# Side-chain swaps in a minibinder against aminoacrylate peracid reductase

The binder covers a surface of bacterial aminoacrylate peracid reductase formed by an N-terminal strand, the loop that follows it, and a helix bearing basic residues together with its adjoining loop. All structures and binding outcomes described here are computed, and none has been measured.

Target sequence: MKHQTILPDGWPMPKGYSNGILAAKGRTLFLAGQVGWTPEEKFASDKLVPQFEQALKNIKSIVEKAGGSVTDICKMTCFCKDRNQYLESRKELGTIWKQIMGNHYPCMSMIFVVDLLDHPALIEIEAMAVIPD

Starting binder, 73 residues: GKKRRFQVWAQAFEPYMDYGGPALAQVSAVVEVDEDDEDLEEVEALAERLAQEAEEGAEDPDALVQVQVQELR

A model of the two together, with the target as the first chain:
Amino acid sequence: MKHQTILPDGWPMPKGYSNGILAAKGRTLFLAGQVGWTPEEKFASDKLVPQFEQALKNIKSIVEKAGGSVTDICKMTCFCKDRNQYLESRKELGTIWKQIMGNHYPCMSMIFVVDLLDHPALIEIEAMAVIPD
Amino acid sequence: GKKRRFQVWAQAFEPYMDYGGPALAQVSAVVEVDEDDEDLEEVEALAERLAQEAEEGAEDPDALVQVQVQELR
């Protein structure tokens, strides 16, 4: 079974996100917020782009361990500390996204926050997936 | 048997994921599959083909490609 994107009639095609995803029948996987630390819980970088890459890899590892793939991720909420740094990095972040997520874009929110719990985290990404039957 | 119809879109756009910009290329097609089709391989194959067409149509190696699939009533 395949998840479907949902676009109301007459709405413009979204770029870099989905307006709705109707999940196939399956089991729901909730993913805790992932920061850009390695599996050993160490930050290899204090820069946004490397942290974003590692956070996405962590998310992919969790989904794959549960028997799914990145295309099973239906919702993603990103918490980022510095809006200007994000905007300056968009091309590099897009390249990383393509490498890890391919052509798949979940329903998404990008939210800028004052701080994150685990210094020196610059971004934290939580997600929800449905692993089809 | 009865058929299921899927609309598939692919679009290529600039790497500004959270901004609305014009698509560099956009293609779409419909595929019909048997209602008993459990794995939807034809839908996936179409999605892969359209993604490649959008990427080529963009003529920009940095373009991002997004694919969408929706079943038609």
């Amino acid at each position: 079974m395949k998840h479907q994107t949902i676009l109301p009639d007459g709405w413009p095609m979204p770029k870099g996100y989905s307006n709705g995803i109707l999940a196939a029948k399956g089991r729901t996987l909730f993913l805790a917020g992932q920061v850009g630390w390695t599996p050993e819980e160490k930050f290899a970088s204090d820069k946004l782009v490397p942290q974003f890459e590692q956070a996405l890899k962590n998310i992919k590892s969790i989904v794959e361990k549960a028997g799914g793939s990145v295309t099973d991720i239906c919702k993603m909420t990103c918490f980022c500390k510095d809006r200007n740094q994000y905007l300056e990095s968009r091309k590099e972040l897009g390249t990383i996204w393509k490498q890890i997520m391919g052509n798949h874009y979940p329903c998404m929110s990008m939210i800028f926050v004052v701080d994150l719990l685990d210094h020196p985290a610059l971004i934290e990404i939580e997600a929800m997936a449905v692993i089809p039957d | 048997g009865k058929k299921r119809r899927f609309q598939v879109w692919a679009q290529a756009f600039e790497p500004y994921m959270d901004y609305g910009g014009p698509a560099l290329a956009q293609v779409s097609a419909v595929v019909e599959v048997d209602e008993d089709d459990e794995d939807l391989e034809e839908v996936e194959a179409l999605a892969e083909r359209l993604a490649q067409e959008a990427e080529e149509g963009a003529e920009d190696p940095d373009a991002l490609v997004q694919v969408q699939v929706q079943e038609l009533r």

Initially, the binder's third strand makes backbone hydrogen bonds with target T5 and N103, its first strand lies against target M13 to G16, and the following loop reaches target R90 and K91. Each step applies several swaps to the incumbent, the best design so far, and is compared with it. Swaps carry forward only when they yield a new incumbent.

## Step 1: Y19F/Q66D

With Y19F/Q66D, computed binding goes down. Binder Q66 hydrogen-bonds to the backbone of target G16 and Y17 and rests against Y105, whereas binder Y19 only grazes target K15. The variant cannot be placed reliably, but a short, charged aspartate may be a poor substitute for the hydrogen-donating amide.

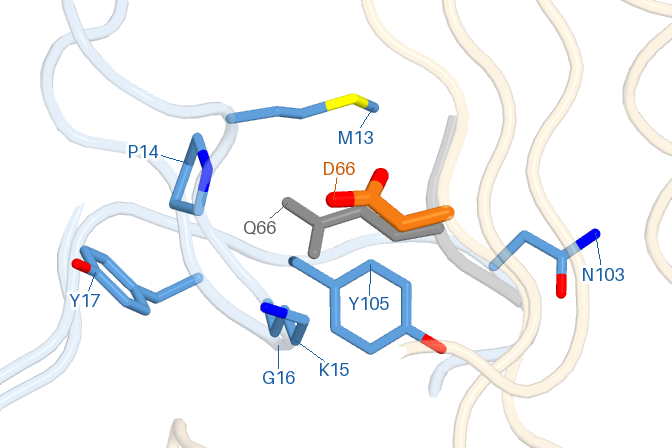
Q66D near target G16, Y17 and Y105, with the old side chain gray, the new one orange and target residues blue. Throughout, dashed lines are the polar contacts of just the one model drawn; only those that persist from model to model count as bonds in the text.

## Step 2: E44V/E55D/Q66Y

E44V/E55D/Q66Y is strongly disfavored by the calculation. In the incumbent's helix, E44 touches target K2 and E55 forms a salt bridge with target K98. Both change as a bulky ring replaces the binder's Q66 amide, and without a dependable structure the effects cannot be separated.

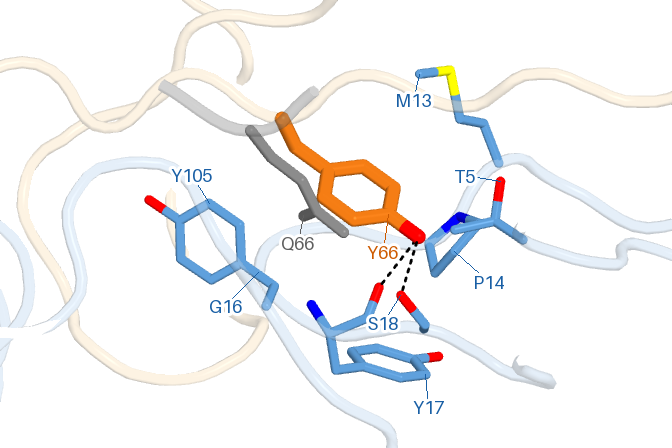
Q66Y beside target P14, G16, Y17 and Y105.

## Step 3: F13M/A51S

The modelled interaction gets weaker with F13M/A51S. Binder F13 lies against target K15 and G16, while binder A51 scarcely reaches target N103. The new arrangement is uncertain, although flexible methionine may cover the loop less well than a flat ring.

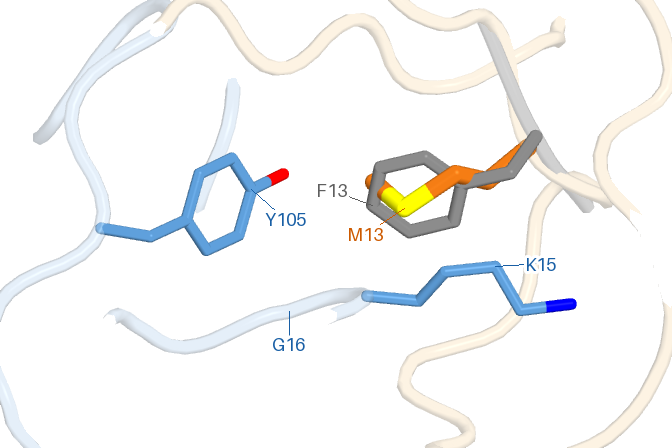
F13M with target K15, G16 and Y105.

## Step 4: Q11I/Q66G/Q68E

Q11I/Q66G/Q68E is inferior by the score. Binder I11 contacts target M13 and K15, and binder E68 hydrogen-bonds to target T5. However, binder positions 11 and 66 lose their hydrogen bonds to the target loop, and V69 loses its backbone pairing with target T5. These losses plausibly outweigh the gains.

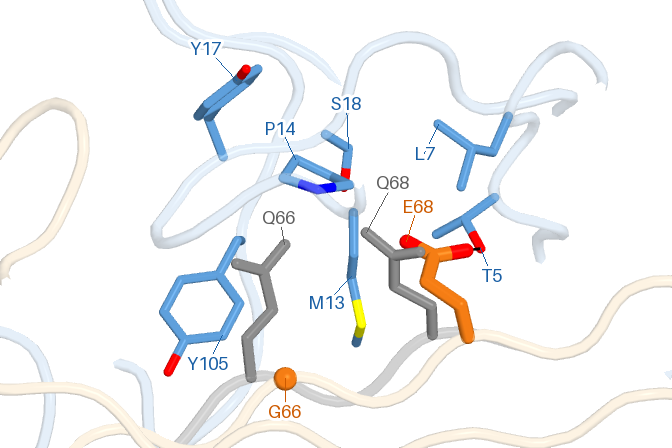
Q68E and Q66G among target T5, M13, Y17 and Y105.

## Step 5: P15T/V67L

P15T/V67L leaves computed binding essentially unchanged, and the incumbent stays. Binder position 15 shifts from target K91 to R90. Binder L67 preserves valine's packing and backbone hydrogen bond with target N103, suggesting room for a slightly larger aliphatic group.

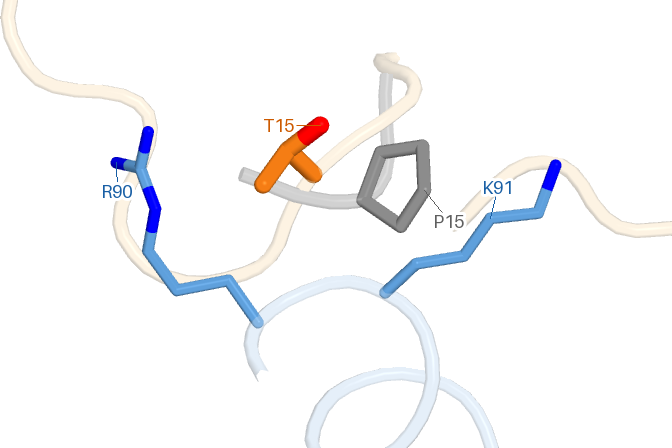
P15T next to target R90 and K91.

## Step 6: F13D/E55K

By the model, F13D/E55K is far less likely to bind. No trustworthy complex emerges. Aspartate removes the ring that covers target K15 and G16, and lysine puts a like charge where binder E55 pairs with target K98, so either could contribute.

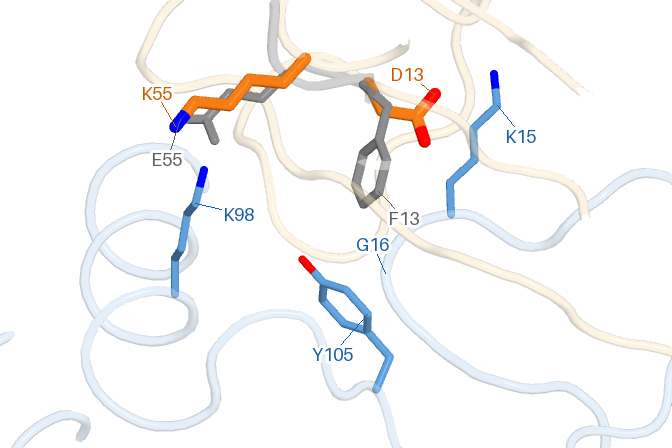
F13D and E55K with target K15, G16, K98 and Y105.

## Step 7: Y16E/E55D

With Y16E/E55D, computed binding goes up, giving a new incumbent. Binder Y16 contacts target R90, whereas E16 reaches both R90 and K91, a basic patch that should suit an acid. The shorter binder D55 gives up the salt bridge to target K98, which therefore appears dispensable.

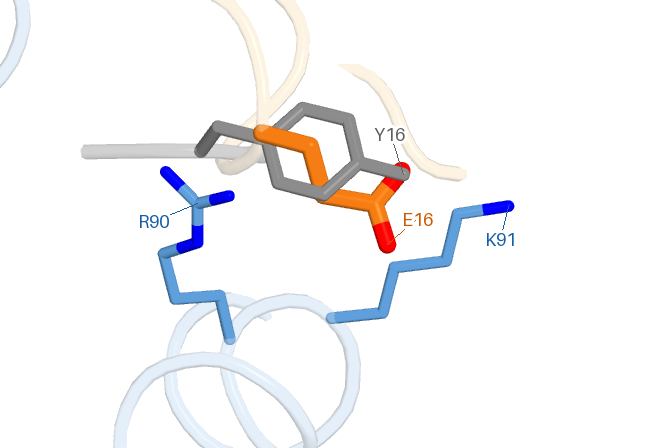
Y16E beside target R90 and K91.

## Step 8: Q11I/M17A/Q66N

Q11I/M17A/Q66N is favored by the calculation and carries forward. Binder N66 hydrogen-bonds to the backbone of target P14, K15 and Y17, where glutamine reaches G16 and Y17. Binder I11 trades a hydrogen bond for packing against target M13 and K15, while binder A17 largely withdraws from K15. The shorter amide may fit this loop better, though no swap is isolated.

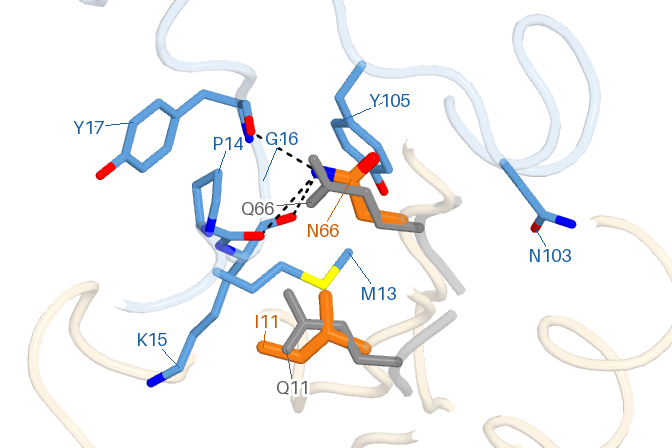
Q66N and Q11I along target M13 to Y17 and Y105.

## Step 9: F13M/Q68F/E71R

F13M/Q68F/E71R makes the modelled interaction much weaker. In the incumbent, F13 now also touches target Y105, Q68 hydrogen-bonds to target S18, and the E71 backbone bonds to target Q4. The variant's position is unresolved, but losing both the ring at 13 and the amide at 68 is a plausible cause.

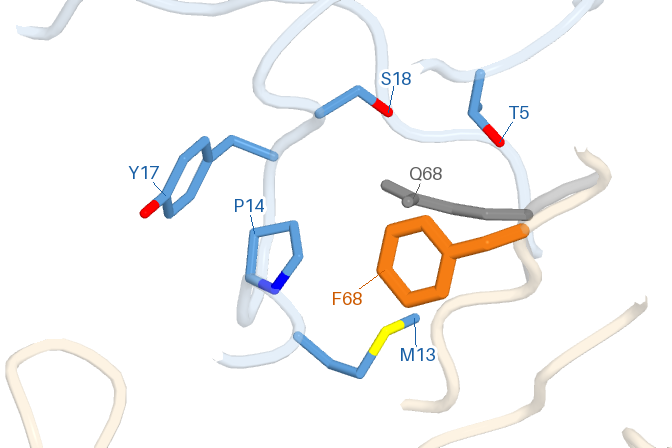
Q68F among target T5, M13, P14 and S18.

## Step 10: F13A/N66R

Computed binding drops sharply with F13A/N66R, and the model finds no convincing placement. Alanine probably cannot span target K15, G16 and Y105 as binder F13 does, and arginine may be too long to reproduce the hydrogen bonds of binder N66.

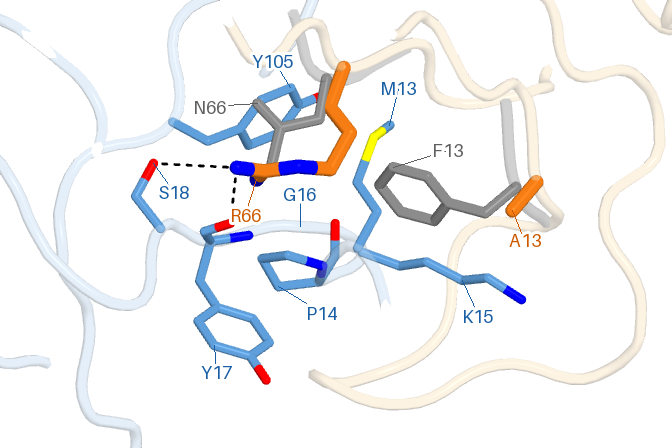
N66R and F13A near target P14 to Y17 and Y105.

## Step 11: W9R/G21D

W9R/G21D is superior by the score and becomes the incumbent. Binder R9 lies against target L7 and M13 as tryptophan does, and binder D21 keeps glycine's backbone hydrogen bond to target K15. An acid near that lysine may help, but the contacts do not explain the gain.

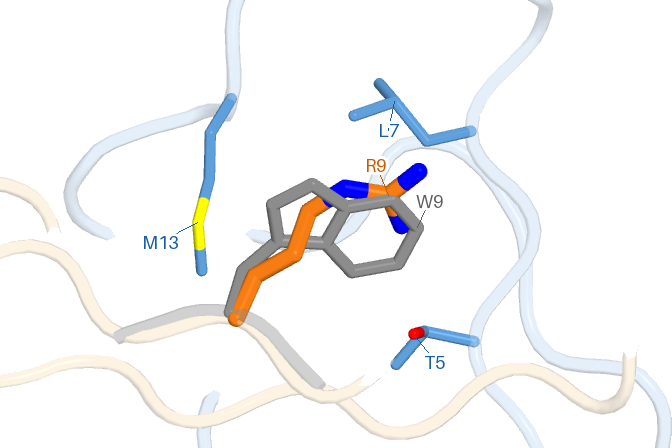
W9R with target T5, L7 and M13.

## Step 12: R9W/E16F/A17L

The calculation strongly disfavors R9W/E16F/A17L. Binder position 9 keeps its partners. Binder F16 leaves target R90 for Y86, L93, G94, W97 and Y105, and binder L17 moves from target K15 to L87 and R90. Meanwhile binder A63 and L64 lose target K98, suggesting that the added hydrophobic contact comes with a less suitable seating.

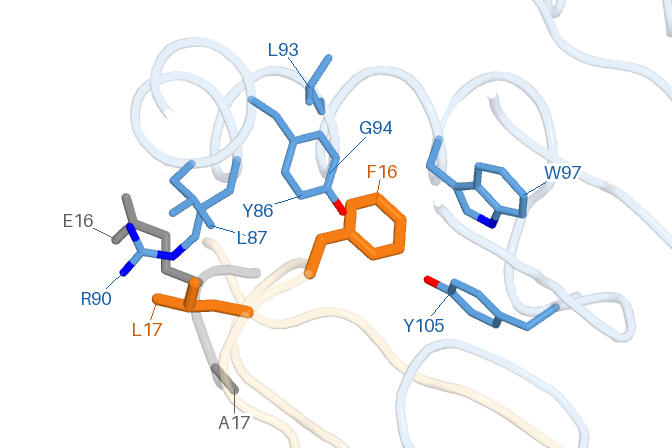
E16F and A17L near target Y86, R90 and W97, with the old binder laid onto the new pose.

## Step 13: A23L/N66Y

A23L/N66Y is less likely to bind, by the model. Binder L23 makes fuller contact with target K15, and binder Y66 meets target M13, P14 and Y105 while hydrogen-bonding to S18. These additions apparently fail to replace asparagine's bonds to the backbone of target K15 and Y17.

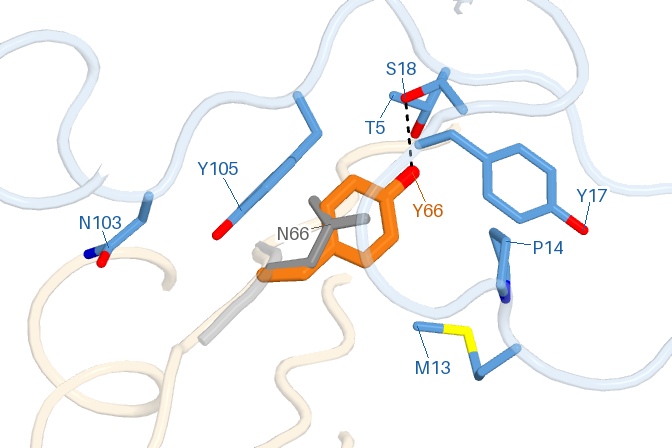
N66Y among target M13, P14, S18 and Y105.

## Step 14: A51S/N66L

A51S/N66L weakens the modelled interaction. Binder S51 gains a hydrogen bond to target N103, and binder L66 nestles against target G16, Y17 and Y105. Leucine is close to asparagine in shape but cannot bond to the loop backbone, which suggests that polarity matters here.

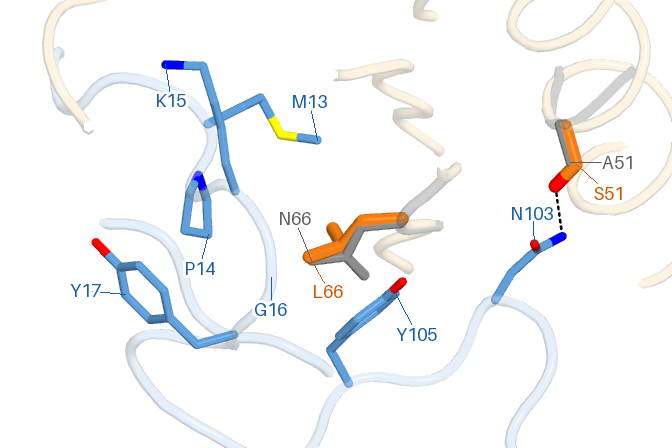
N66L and A51S with target G16, Y17, N103 and Y105.

## Step 15: V65Q/Q68F

By the score, V65Q/Q68F is markedly inferior. Binder Q65 only brushes target N103, against which valine sits closely. Binder F68 retains contact with target T5, M13 and P14 but cannot hydrogen-bond to S18. Binder N66 also loses its bond to target K15, so the disturbance seems to spread.

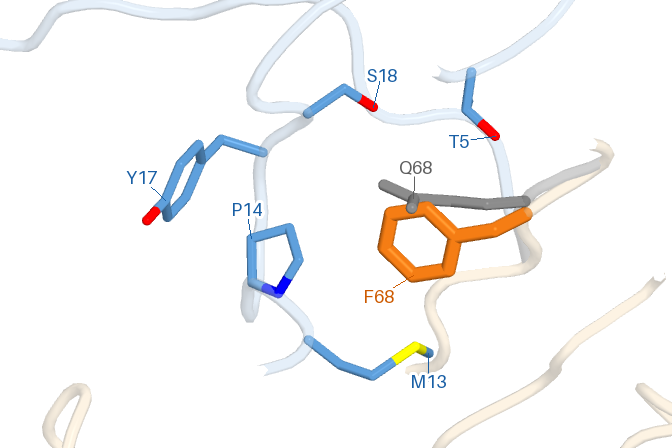
Q68F beside target T5, M13, P14 and S18.

## Step 16: Y19R/V69I

Computed binding holds about level with Y19R/V69I, and neither swap is kept. Binder R19 adds a backbone hydrogen bond to target K15 and closer contact with Y17, without evident benefit. Binder I69 pairs with target T5 through its backbone as valine does, consistent with both β-branched residues suiting a strand.

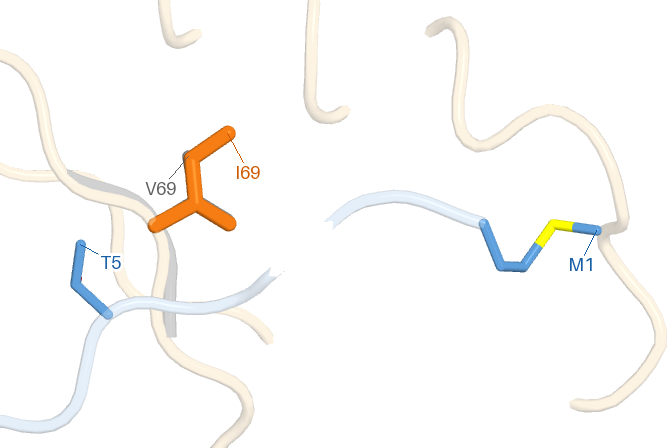
V69I near target M1 and T5.

## Step 17: L40A/V67A

The model makes L40A/V67A much less likely to bind and leaves its placement uncertain. Binder L40 is only marginally in contact with target M1, whereas binder V67 both rests against and hydrogen-bonds to target N103. Alanine at 67 may weaken that packing or the strand itself, although position 40 could also contribute.

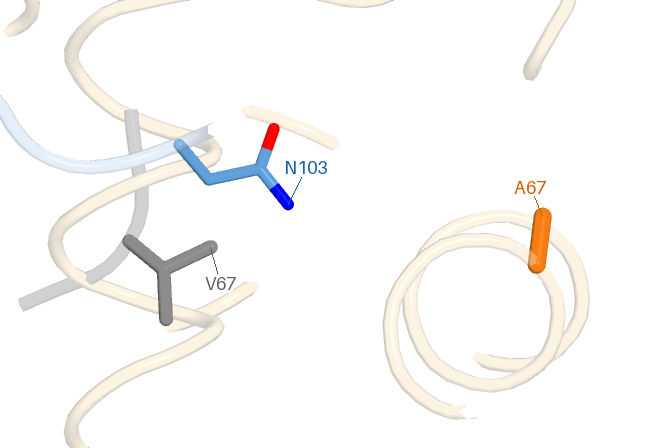
V67A beside target N103, with the variant laid onto the earlier design's pose.

## Step 18: F13Y/N66G

With F13Y/N66G, the modelled interaction gets far weaker. Binder Y13 adds hydrogen bonds to target Y105 and the G16 backbone, but binder G66 forfeits the bonds to target K15 and Y17 and most contact with Y105. Removal of the amide is the likelier cause, though it is not tested alone.

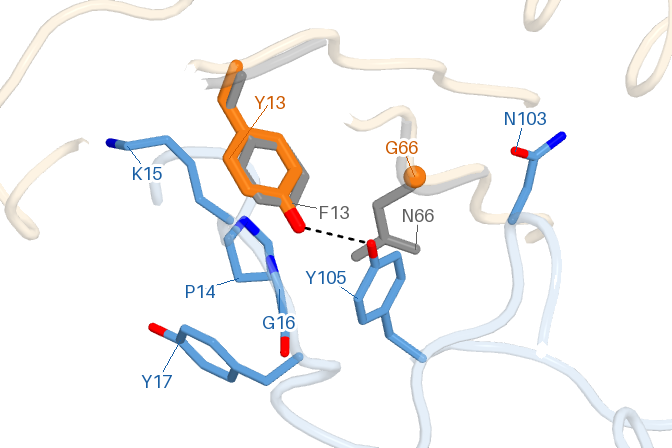
F13Y and N66G with target K15, G16, Y17 and Y105.

## The resulting design and the target's preferences

The best design is the incumbent from step 11, which carries W9R/Q11I/Y16E/M17A/G21D/E55D/Q66N. Its computed binding is far above that of the start, and its interface is predicted with confidence.

Final binder: GKKRRFQVRAIAFEPEADYGDPALAQVSAVVEVDEDDEDLEEVEALAERLAQEADEGAEDPDALVNVQVQELR

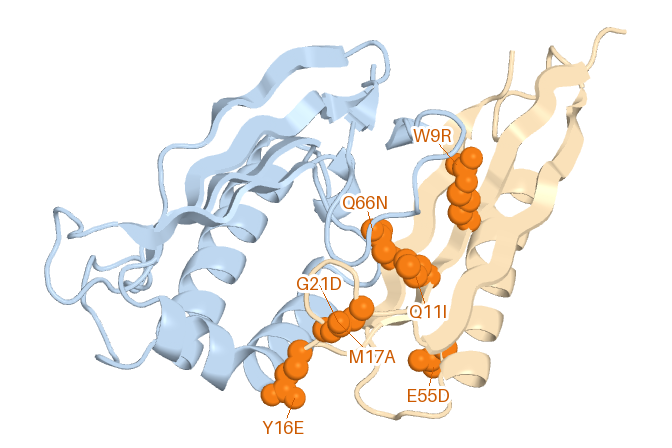
The final complex, with the target pale blue, the binder pale orange and side chains that differ from the start as orange spheres.

The predictions favor a binder strand whose backbone pairs with target N103 and T5 through positions 67 and 69. Valine suits both, with leucine tolerated at 67 and isoleucine at 69. On this strand, the calculation prefers amides at 66 and 68: asparagine to bond with the backbone of target K15 and Y17, and glutamine to reach target S18.

Around these bonds, the favored design packs I11 and F13 over the target's M13 to G16 loop, L64 against target G94 and K98, and V65 against target N103. Binder R9 covers target L7 and M13. Acidic binder residues E16, D18 and D62 face target R90 and K91, and D21 lies by target K15.

The predictions argue against glycine, aspartate, leucine, tyrosine or arginine at binder position 66, phenylalanine or glutamate at 68, and replacing F13. They also disfavor variants with glutamine at 65, alanine at 67, or large hydrophobic residues at 16 and 17. Because every step combines swaps, these preferences are inferences, best supported at positions 13, 66 and 68, where the pattern recurs.